# Minibinder variants against a Streptomyces thioredoxin domain-containing protein

The target was a thioredoxin domain-containing protein from Streptomyces, possibly a single domain of it.

Target sequence: MSDSTITPASPVVLEAWFDLQCPDCFQALDDVRALREKYGDRIDVQLRHFPLEKNKHAYAAAQAAEEAAEQGKDWPYVEALLARTADLRDRGEPVLLEVAAELGLDAEEFDTALIDGRHLLTVDADQAEGKAIKVTGTPTYVVAGERLDGGKSQEGLRARIEEIVDRLLAGDAAY

Starting binder sequence: VSEEALEELRALFRAVLEEMQERYMRRLREGRGSREEIRRDFREAAASLRERYRREKRAVRAQ

Predicted starting complex, target first:
């Protein structure tokens, strides 16, 4: 073995397709936390945006989460915002700015980011991909090409995710 | 007064962004031109909007 460079094993990517105005996605945070606790660095839970048409402020919330990610606080922002879905529904954009301020983000840059469209293409690309892979509700998870729909019920989803992740980490190429 | 002017400025720029988003979505739906060209045009418009908004904010604050 002349090549002594060993690439670290890549984490298993779990896509979490969320609408940030959706109360069911707030409920899903318990599963996200449990999965991160169980797998640590062996799992990478990635937020994918799927703002639902019925949720008036979801598209703006997705853009706000992208700015929070640029400033280094992606999941803290997502979690704080999801704890306020009723407030977001009722008050809209002020809630996005309040959450940013509570997390100590750069308020001036955050304000500009919500008005200049810099994250719109990222959110649009996510939504288009979600539609192409038949995401129809939130939360929806994607891991190893399998779509796990939680839009009606989240029962059993974490167990199924764990089953898939465990097989991938054991090197089962059949997944 | 200055706070009122800043709020009015933000509302105007929000409306401009909404029009930009509608135009972007319409171009994608109609299918004229390549997707990459449409995305590039939007990115350029967004960068321009960012610079204009920052400039106009500074001008309002200097009053």
């Amino acid at each position: 073995m002349s090549d002594s460079t060993i690439t670290p094993a890549s984490p298993v990517v779990l896509e979490a397709w969320f609408d940030l105005q959706c109360p069911d996605c707030f409920q899903a945070l318990d599963d996200v936390r449990a999965l991160r606790e169980k797998y640590g660095d062996r799992i990478d839970v990635q937020l994918r945006h799927f703002p639902l048409e019925k949720n008036k402020h979801a598209y703006a919330a997705a853009q706000a989460a992208e700015e929070a990610a640029e400033q280094g606080k992606d999941w803290p922002y997502v979690e704080a915002l999801l704890a306020r879905t009723a407030d977001l529904r009722d008050r809209g954009e002020p809630v996005l700015l309040e959450v940013a301020a509570e997390l100590g983000l750069d308020a001036e840059e955050f304000d500009t980011a919500l008005i200049d469209g810099r994250h719109l293409l990222t959110v649009d690309a996510d939504q288009a991909e979600g539609k192409a892979i038949k995401v129809t509700g939130t939360p929806t998870y994607v891991v190893a090409g399998e779509r796990l729909d939680g839009g009606k019920s989240q029962e059993g989803l974490r167990a199924r995710i764990e089953e898939i992740v465990d097989r991938l980490l054991a090197g089962d190429a059949a997944y | 007064v200055s706070e009122e002017a800043l709020e009015e400025l933000r509302a105007l720029f929000r409306a401009v962004l909404e029009e930009m988003q509608e135009r972007y979505m319409r171009r994608l739906r109609e299918g004229r031109g390549s997707r990459e060209e449409i995305r590039r045009d939007f990115r350029e418009a967004a960068a321009s909007l960012r610079e204009r908004y920052r400039r106009e904010k500074r001008a309002v604050r200097a009053q």

All structures and binding effects described here came from calculation, not from experiment.

## Tyrosine in place of Phe42

With tyrosine in place of Phe42, in the binder's second helix, predicted affinity was higher. Phenylalanine had rested against the target's Leu120 and Leu121. Tyrosine kept those contacts and added a hydrogen bond to the backbone of the target's Gly117, a loop residue. The hydroxyl probably helped by giving an already well-placed ring a polar anchor.

Elsewhere, binder Gln21 gained a hydrogen bond to target Gln63, binder Met25 reached target Tyr59, and binder Tyr53 settled against target Asp111. This variant became the parent sequence, the design on which further replacements were made and against which they were judged.

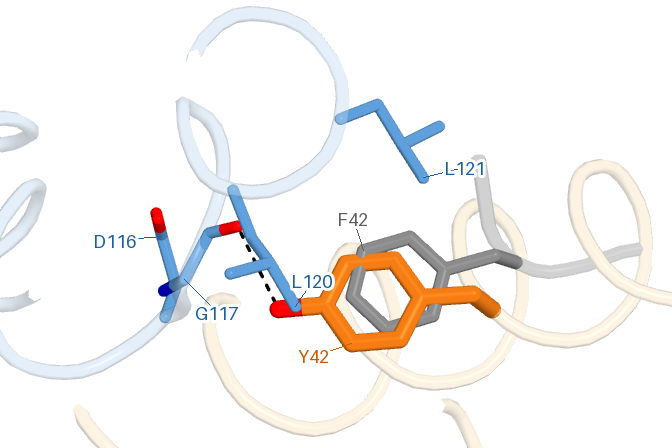
Tyrosine (orange) in place of Phe42 (gray), with the target's Asp116, Gly117, Leu120 and Leu121 in blue. The close-ups each come from a single predicted structure, whose polar contacts are dashed; some don't hold up in repeat predictions, and the text doesn't count them.

## Lysine in place of Arg10

Lysine in place of Arg10, in the binder's first helix, was disfavored by the calculation. Arginine had formed salt bridges with the target's Glu93 and Asp111 while lying against its Ile115. Lysine kept only the bridge to Asp111. Positive charge alone was apparently not enough, perhaps because arginine's longer side chain and broad guanidinium group can engage more of this surface. Arg10 stayed.

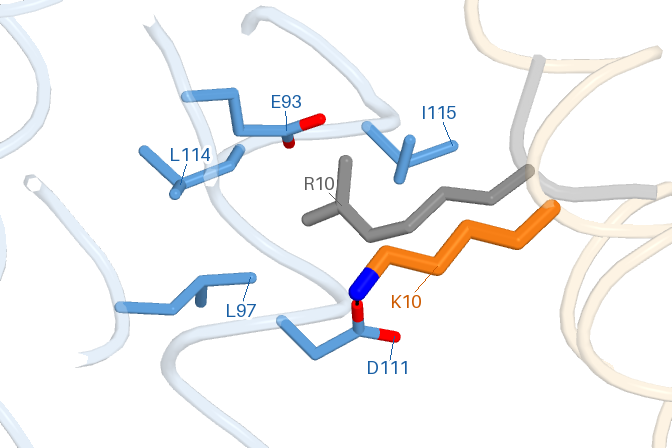
Lysine in place of Arg10, shown with target residues including Glu93, Asp111 and Ile115.

## Phenylalanine in place of Met25

Phenylalanine in place of Met25, in the first helix, gave a predicted gain. Methionine had touched only Tyr59 of the target, whereas the ring lay against both Tyr59 and Leu120. A broad nonpolar side chain spanning the two plausibly buried more surface, enough to outweigh the loss of binder Gln21's hydrogen bond to target Gln63. Phe25 joined Tyr42 in the parent sequence.

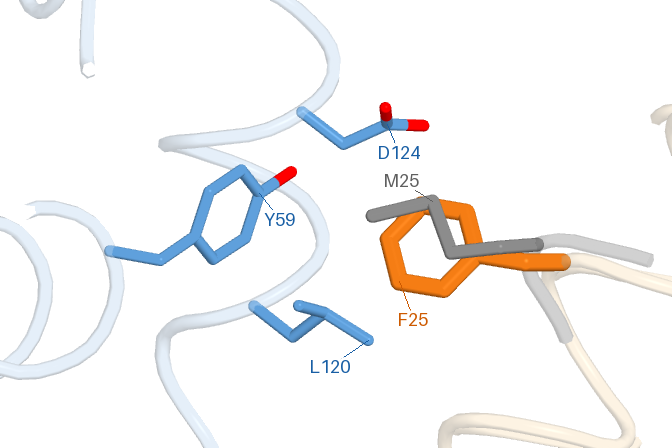
Phenylalanine in place of Met25, with the target's Tyr59, Leu120 and Asp124.

## Glutamate in place of Arg10

Glutamate in place of Arg10 was expected to hurt binding severely. Contact with the target's Ile115 survived, but the salt bridges to its Glu93 and Asp111 disappeared, and the new negative charge sat close to Asp111.

Binder Arg14 picked up a bridge to Asp111, yet the binder's Tyr42, Tyr53 and Lys57 each lost an interaction. Together with the lysine variant, this suggested that the acidic patch favors both a positive charge and arginine's shape. The replacement was dropped.

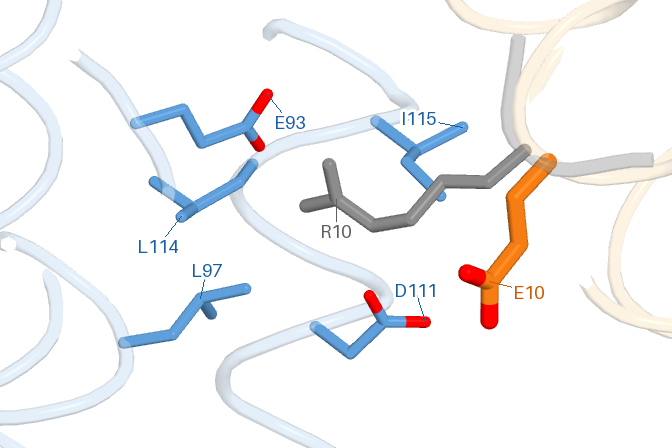
Glutamate in place of Arg10, shown with target residues including Glu93, Asp111 and Ile115.

## Leucine in place of Phe25

A variant with leucine in place of Phe25 had much lower predicted affinity. Leucine lost the ring's contacts with the target's Tyr59 and Leu120 and only grazed its Asp124. A new salt bridge from binder Arg35 to Asp124 did not make up the difference. Being hydrophobic seemed insufficient here: methionine had at least reached Tyr59, while the shorter, branched leucine reached neither partner. Phe25 was retained.

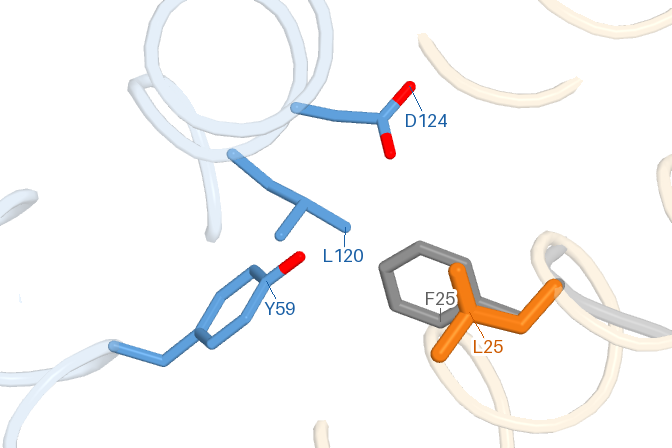
Leucine in place of Phe25, with the target's Tyr59, Leu120 and Asp124.

## Histidine in place of Phe25 and tyrosine in place of Lys57

Histidine in place of Phe25, combined with tyrosine in place of Lys57, produced a large predicted loss. Histidine still touched the target's Leu120 and made a hydrogen bond to its Asp124, but left Tyr59. In the second helix, Lys57 had formed salt bridges with the target's Glu108 and Asp111 and a hydrogen bond with its Thr112. The uncharged tyrosine merely leaned on the two acids.

Binder Arg58 took over from Arg61 in pairing with Glu108, and binder Tyr24 no longer rested against Asp124. Either the smaller, more polar ring at position 25 or the missing charge at position 57 could have been costly, and this variant could not separate them. Neither was kept.

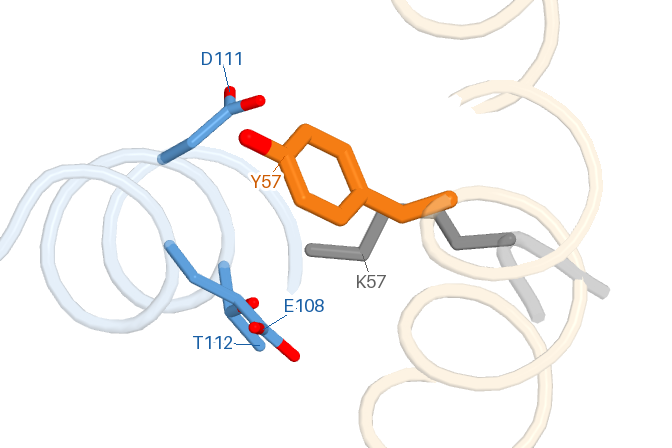
Tyrosine in place of Lys57, with the target's Glu108, Asp111 and Thr112.

## Methionine in place of Arg54

Methionine in place of Arg54, in the second helix, left predicted affinity about the same. Arginine had paired with the target's Glu109 but also sat near its positively charged Arg118. Methionine gave up both the attraction and the repulsion and touched the target's Thr112, while binder Arg50 took up a bridge to Glu109. These effects may have roughly cancelled. The parent sequence kept Arg54.

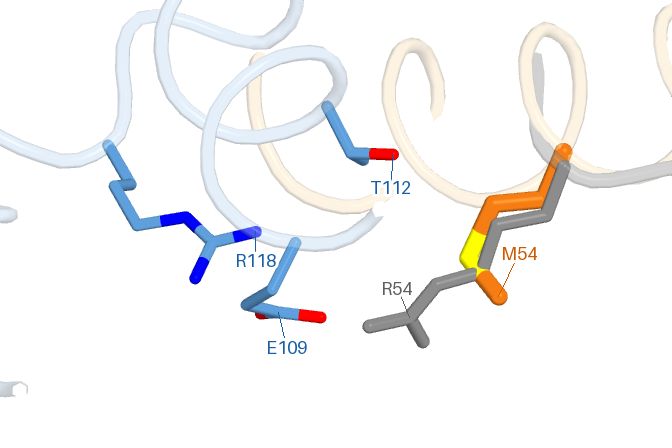
Methionine in place of Arg54, with the target's Glu109, Thr112 and Arg118.

## Isoleucine in place of Tyr42

Isoleucine in place of Tyr42 was strongly disfavored by the calculation. Tyrosine had lain across the target's Gly117, Leu120 and Leu121 and hydrogen-bonded to the Gly117 backbone. Isoleucine touched only Leu121, and binder Phe25 also lost contact with Leu120. The short, branched side chain probably could not fill the ring's space, which may in turn have loosened the neighboring packing. Tyr42 remained.

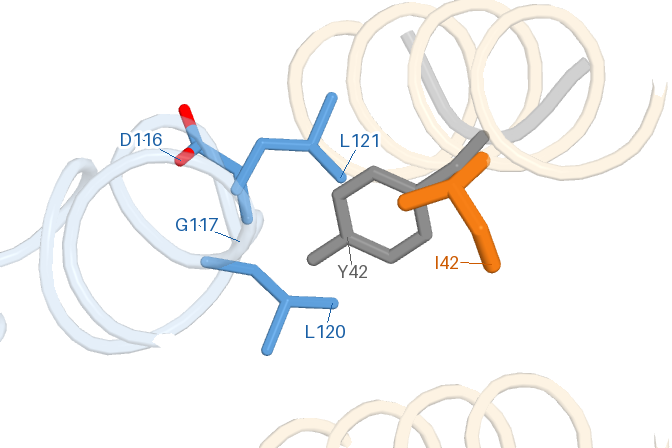
Isoleucine in place of Tyr42, with the target's Asp116, Gly117, Leu120 and Leu121.

## Arginine in place of Leu17 and serine in place of Ala46

Together, arginine in place of Leu17 and serine in place of Ala46 were expected to help binding. In the first helix, leucine had rested against the target's Ile115. Arginine preserved that contact and added a salt bridge to the target's Glu93 and a hydrogen bond to its Leu114 backbone. In the second helix, alanine had only brushed the target's Asp116, whereas serine hydrogen-bonded to that residue's backbone.

Both replacements added polar interactions without sacrificing existing packing, a plausible source of the gain, although their separate shares were unknown. Both entered the parent sequence.

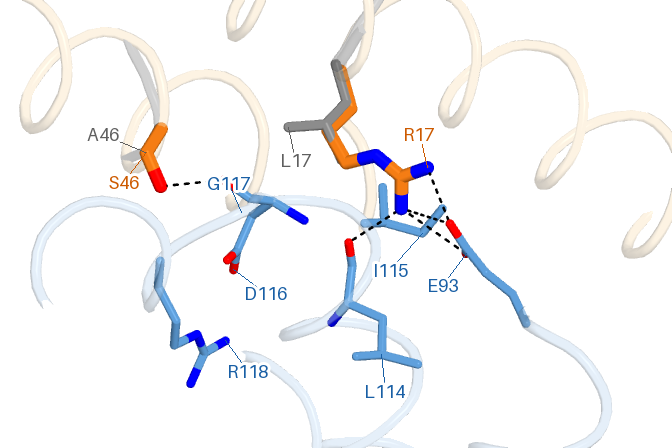
Arginine in place of Leu17 and serine in place of Ala46, with target residues including Glu93, Leu114, Ile115 and Asp116.

## Isoleucine in place of Leu49

The calculation was essentially indifferent to isoleucine in place of Leu49, in the second helix. Leucine had touched the target's Asp116, and isoleucine touched its Ile115 as well, while binder Arg50 lost contact with target Thr112. Exchanging these similarly sized nonpolar side chains seemed only to redistribute the packing. Leu49 was left in place.

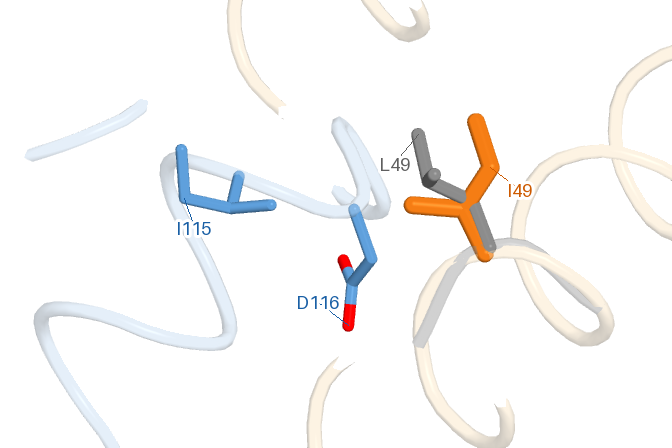
Isoleucine in place of Leu49, with the target's Ile115 and Asp116.

## Alanine in place of Glu7

Alanine in place of Glu7, early in the first helix, brought no clear predicted gain or loss. Neither residue made lasting contact with the target, which likely explained the tolerance. Elsewhere, binder Arg14 came against target Ile115, and binder Arg50 drew away from target Thr112. The replacement was not carried forward.

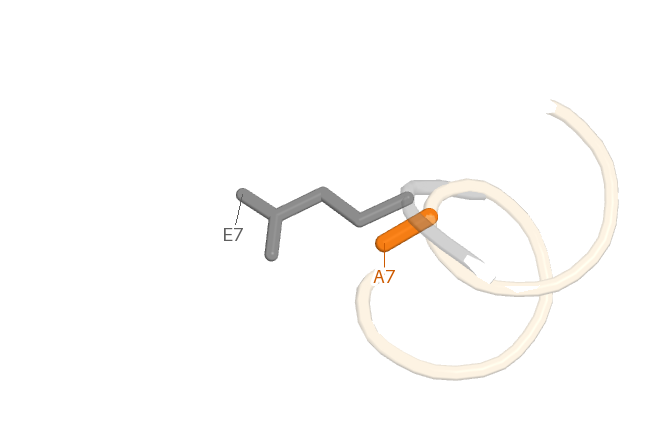
Alanine in place of Glu7, with no target residue near enough to be drawn.

## Lysine in place of Arg50

Predicted affinity held roughly level with lysine in place of Arg50, in the second helix. Arginine had touched the target's Thr112 and Asp116 and formed a salt bridge with Asp116. Lysine still lay against Asp116 but lost the bridge and the Thr112 contact, and both side chains sat near the like charge of the target's Arg118. The contacts did not explain why these losses cost so little. Arg50 stayed.

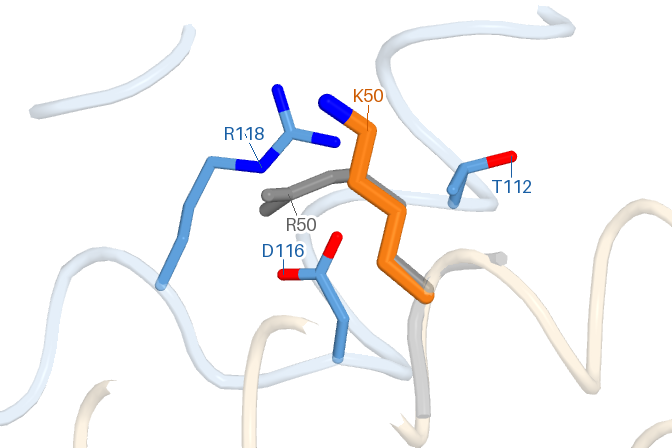
Lysine in place of Arg50, with the target's Thr112, Asp116 and Arg118.

## Isoleucine in place of Gln21

Isoleucine in place of Gln21, in the first helix, was expected neither to help nor to hurt. Both side chains rested against the target's Leu120. Glutamine had no hydrogen bond to the target in this parent sequence, so there was presumably little to lose, and isoleucine found no new partner. Gln21 was kept.

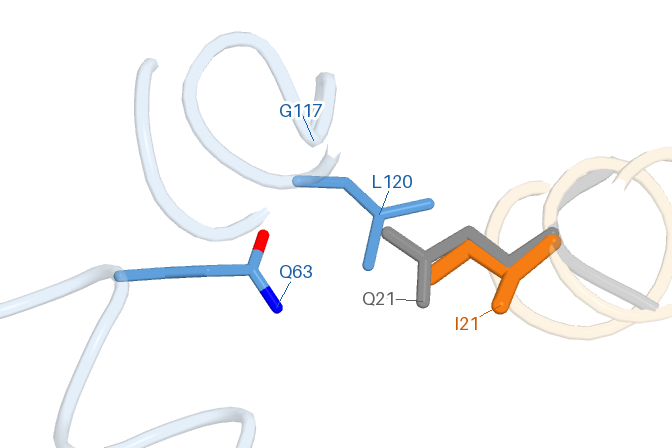
Isoleucine in place of Gln21, with the target's Gln63, Gly117 and Leu120.

## Phenylalanine in place of Tyr24 and glutamine in place of Arg54

Pairing phenylalanine in place of Tyr24 with glutamine in place of Arg54 made little difference to predicted affinity. In the first helix, phenylalanine kept tyrosine's contacts with the target's Leu120, Leu121 and Asp124 but lost the hydrogen bond to Asp124. Glutamine, like methionine earlier, traded the bridge to target Glu109 and the proximity to target Arg118 for contact with Thr112. Binder Gln21 regained its hydrogen bond to target Gln63.

The ring at position 24 may therefore matter more than its hydroxyl, though offsetting effects could not be excluded. The parent sequence was unchanged.

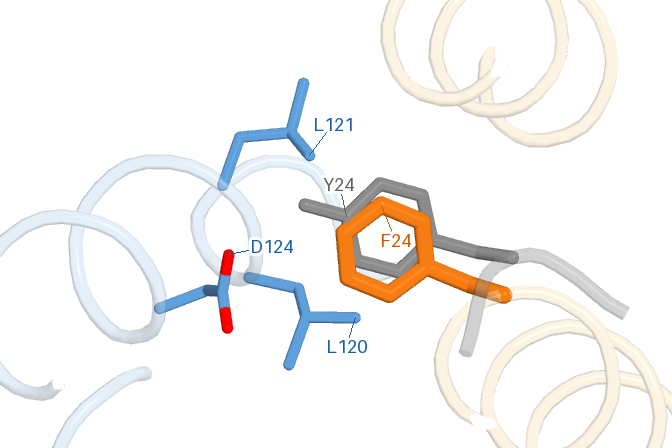
Phenylalanine in place of Tyr24, with the target's Leu120, Leu121 and Asp124.

## Alanine in place of Glu37 and isoleucine in place of Leu49

A variant carrying alanine in place of Glu37 and isoleucine in place of Leu49 came out about even in the calculation. Position 37, in the second helix, had no persistent target contact with either residue. Isoleucine again added the target's Ile115 to the Asp116 contact, and binder Arg50 again lost target Thr112. Since isoleucine alone had been neutral, alanine probably contributed little. Neither replacement was adopted.

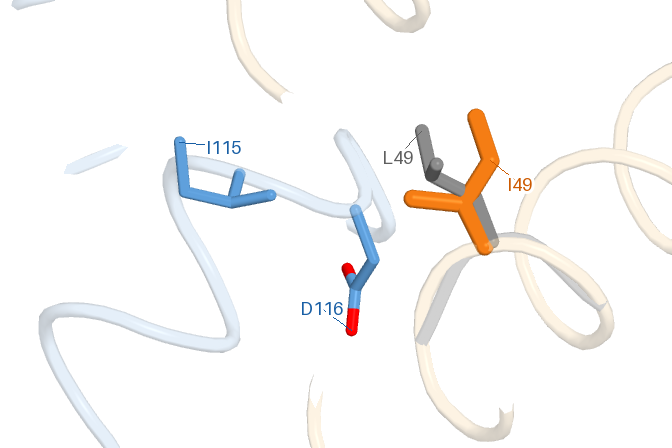
Isoleucine in place of Leu49, shown beside Ile115 and Asp116 of the target.

## Glutamate in place of Arg39

With glutamate in place of Arg39, in the second helix, predicted affinity scarcely moved. Both residues lay against the target's Leu121, and binder Arg35 gained a salt bridge to target Asp124. Unlike Arg10, Arg39 had no acidic partner on the target. Its contact probably depended on the side chain's hydrocarbon portion, which glutamate could also supply. Arg39 was retained.

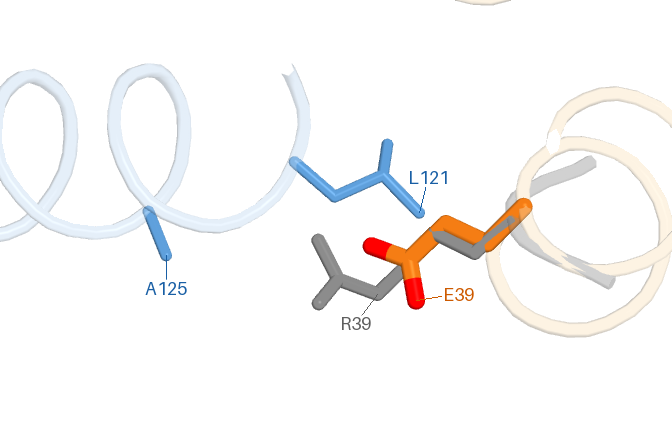
Glutamate in place of Arg39, with the target's Leu121 and Ala125.

## Tyrosine in place of Arg17 and leucine in place of Tyr42

Tyrosine in place of Arg17, together with leucine in place of Tyr42, resulted in a predicted loss. Tyr17 lay along the target's Ile115, Asp116, Gly117 and Leu120 and hydrogen-bonded to its Gln63, but gave up arginine's salt bridge to Glu93 and hydrogen bond to the Leu114 backbone. Leu42 kept the target's Leu120 and Leu121 but lost Gly117, including the backbone hydrogen bond.

Binder Ser46 gained a hydrogen bond to the backbone of target Arg118, while the binder's Phe13, Arg50 and Tyr53 each lost a contact. The broader packing at position 17 apparently did not repay these losses, though neither replacement could be blamed alone. Both were set aside.

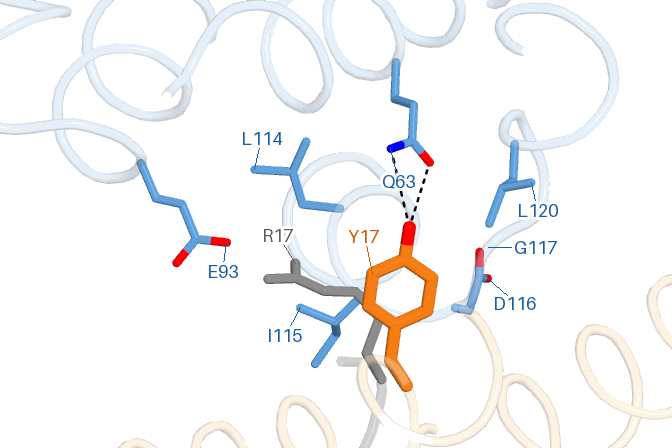
Tyrosine in place of Arg17, with target residues including Gln63, Glu93, Ile115, Gly117 and Leu120.

## The final design

The best design overall carried arginine in place of Leu17, phenylalanine in place of Met25, tyrosine in place of Phe42 and serine in place of Ala46. The calculation favored it strongly over the starting binder and modelled its interface with confidence.

Final binder sequence: VSEEALEELRALFRAVREEMQERYFRRLREGRGSREEIRRDYREASASLRERYRREKRAVRAQ

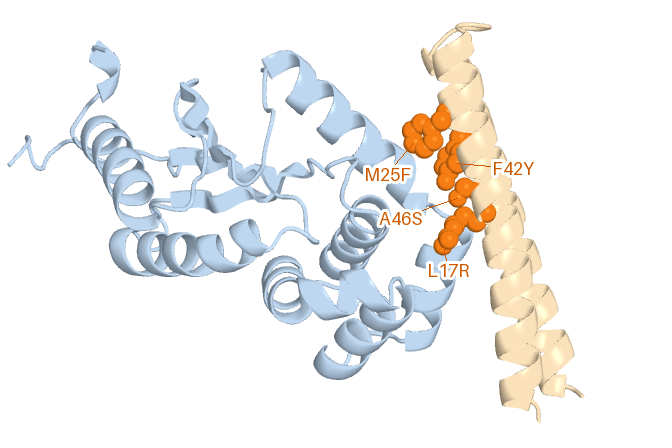
The whole final complex, with the target in pale blue, the binder in pale orange and the side chains that differ from the start as orange spheres.

## What the predictions favor against this target

The predictions favored aromatic rings over the target's Tyr59, Leu120 and Leu121. Binder position 25 did best with phenylalanine, spanning Tyr59 and Leu120, and position 42 with tyrosine, which also bonded to the Gly117 backbone. Leucine at 25 and isoleucine at 42 brought large predicted losses and are the substitutions to avoid there. A ring at position 24 covered the same target leucines.

At the target's acidic Glu93 and Asp111, the calculation preferred arginine at binder position 10, disfavoring lysine and, much more strongly, glutamate. Arg17 and Ser46 were favored as a pair, and both hydrogen-bonded to the target's backbone. Binder Phe13, Arg14, Tyr53 and Arg61 also contributed contacts but were never replaced. Lys57, bridging target Glu108 and Asp111, seems prudent to keep, although it was never changed alone.

Binder positions 7, 21, 37, 39, 49, 50 and 54 tolerated the replacements tried, with no clear predicted benefit. Overall, the predictions favored keeping the aromatic packing and the positive charge facing Glu93 and Asp111, and adding backbone hydrogen bonds where existing contacts could be preserved.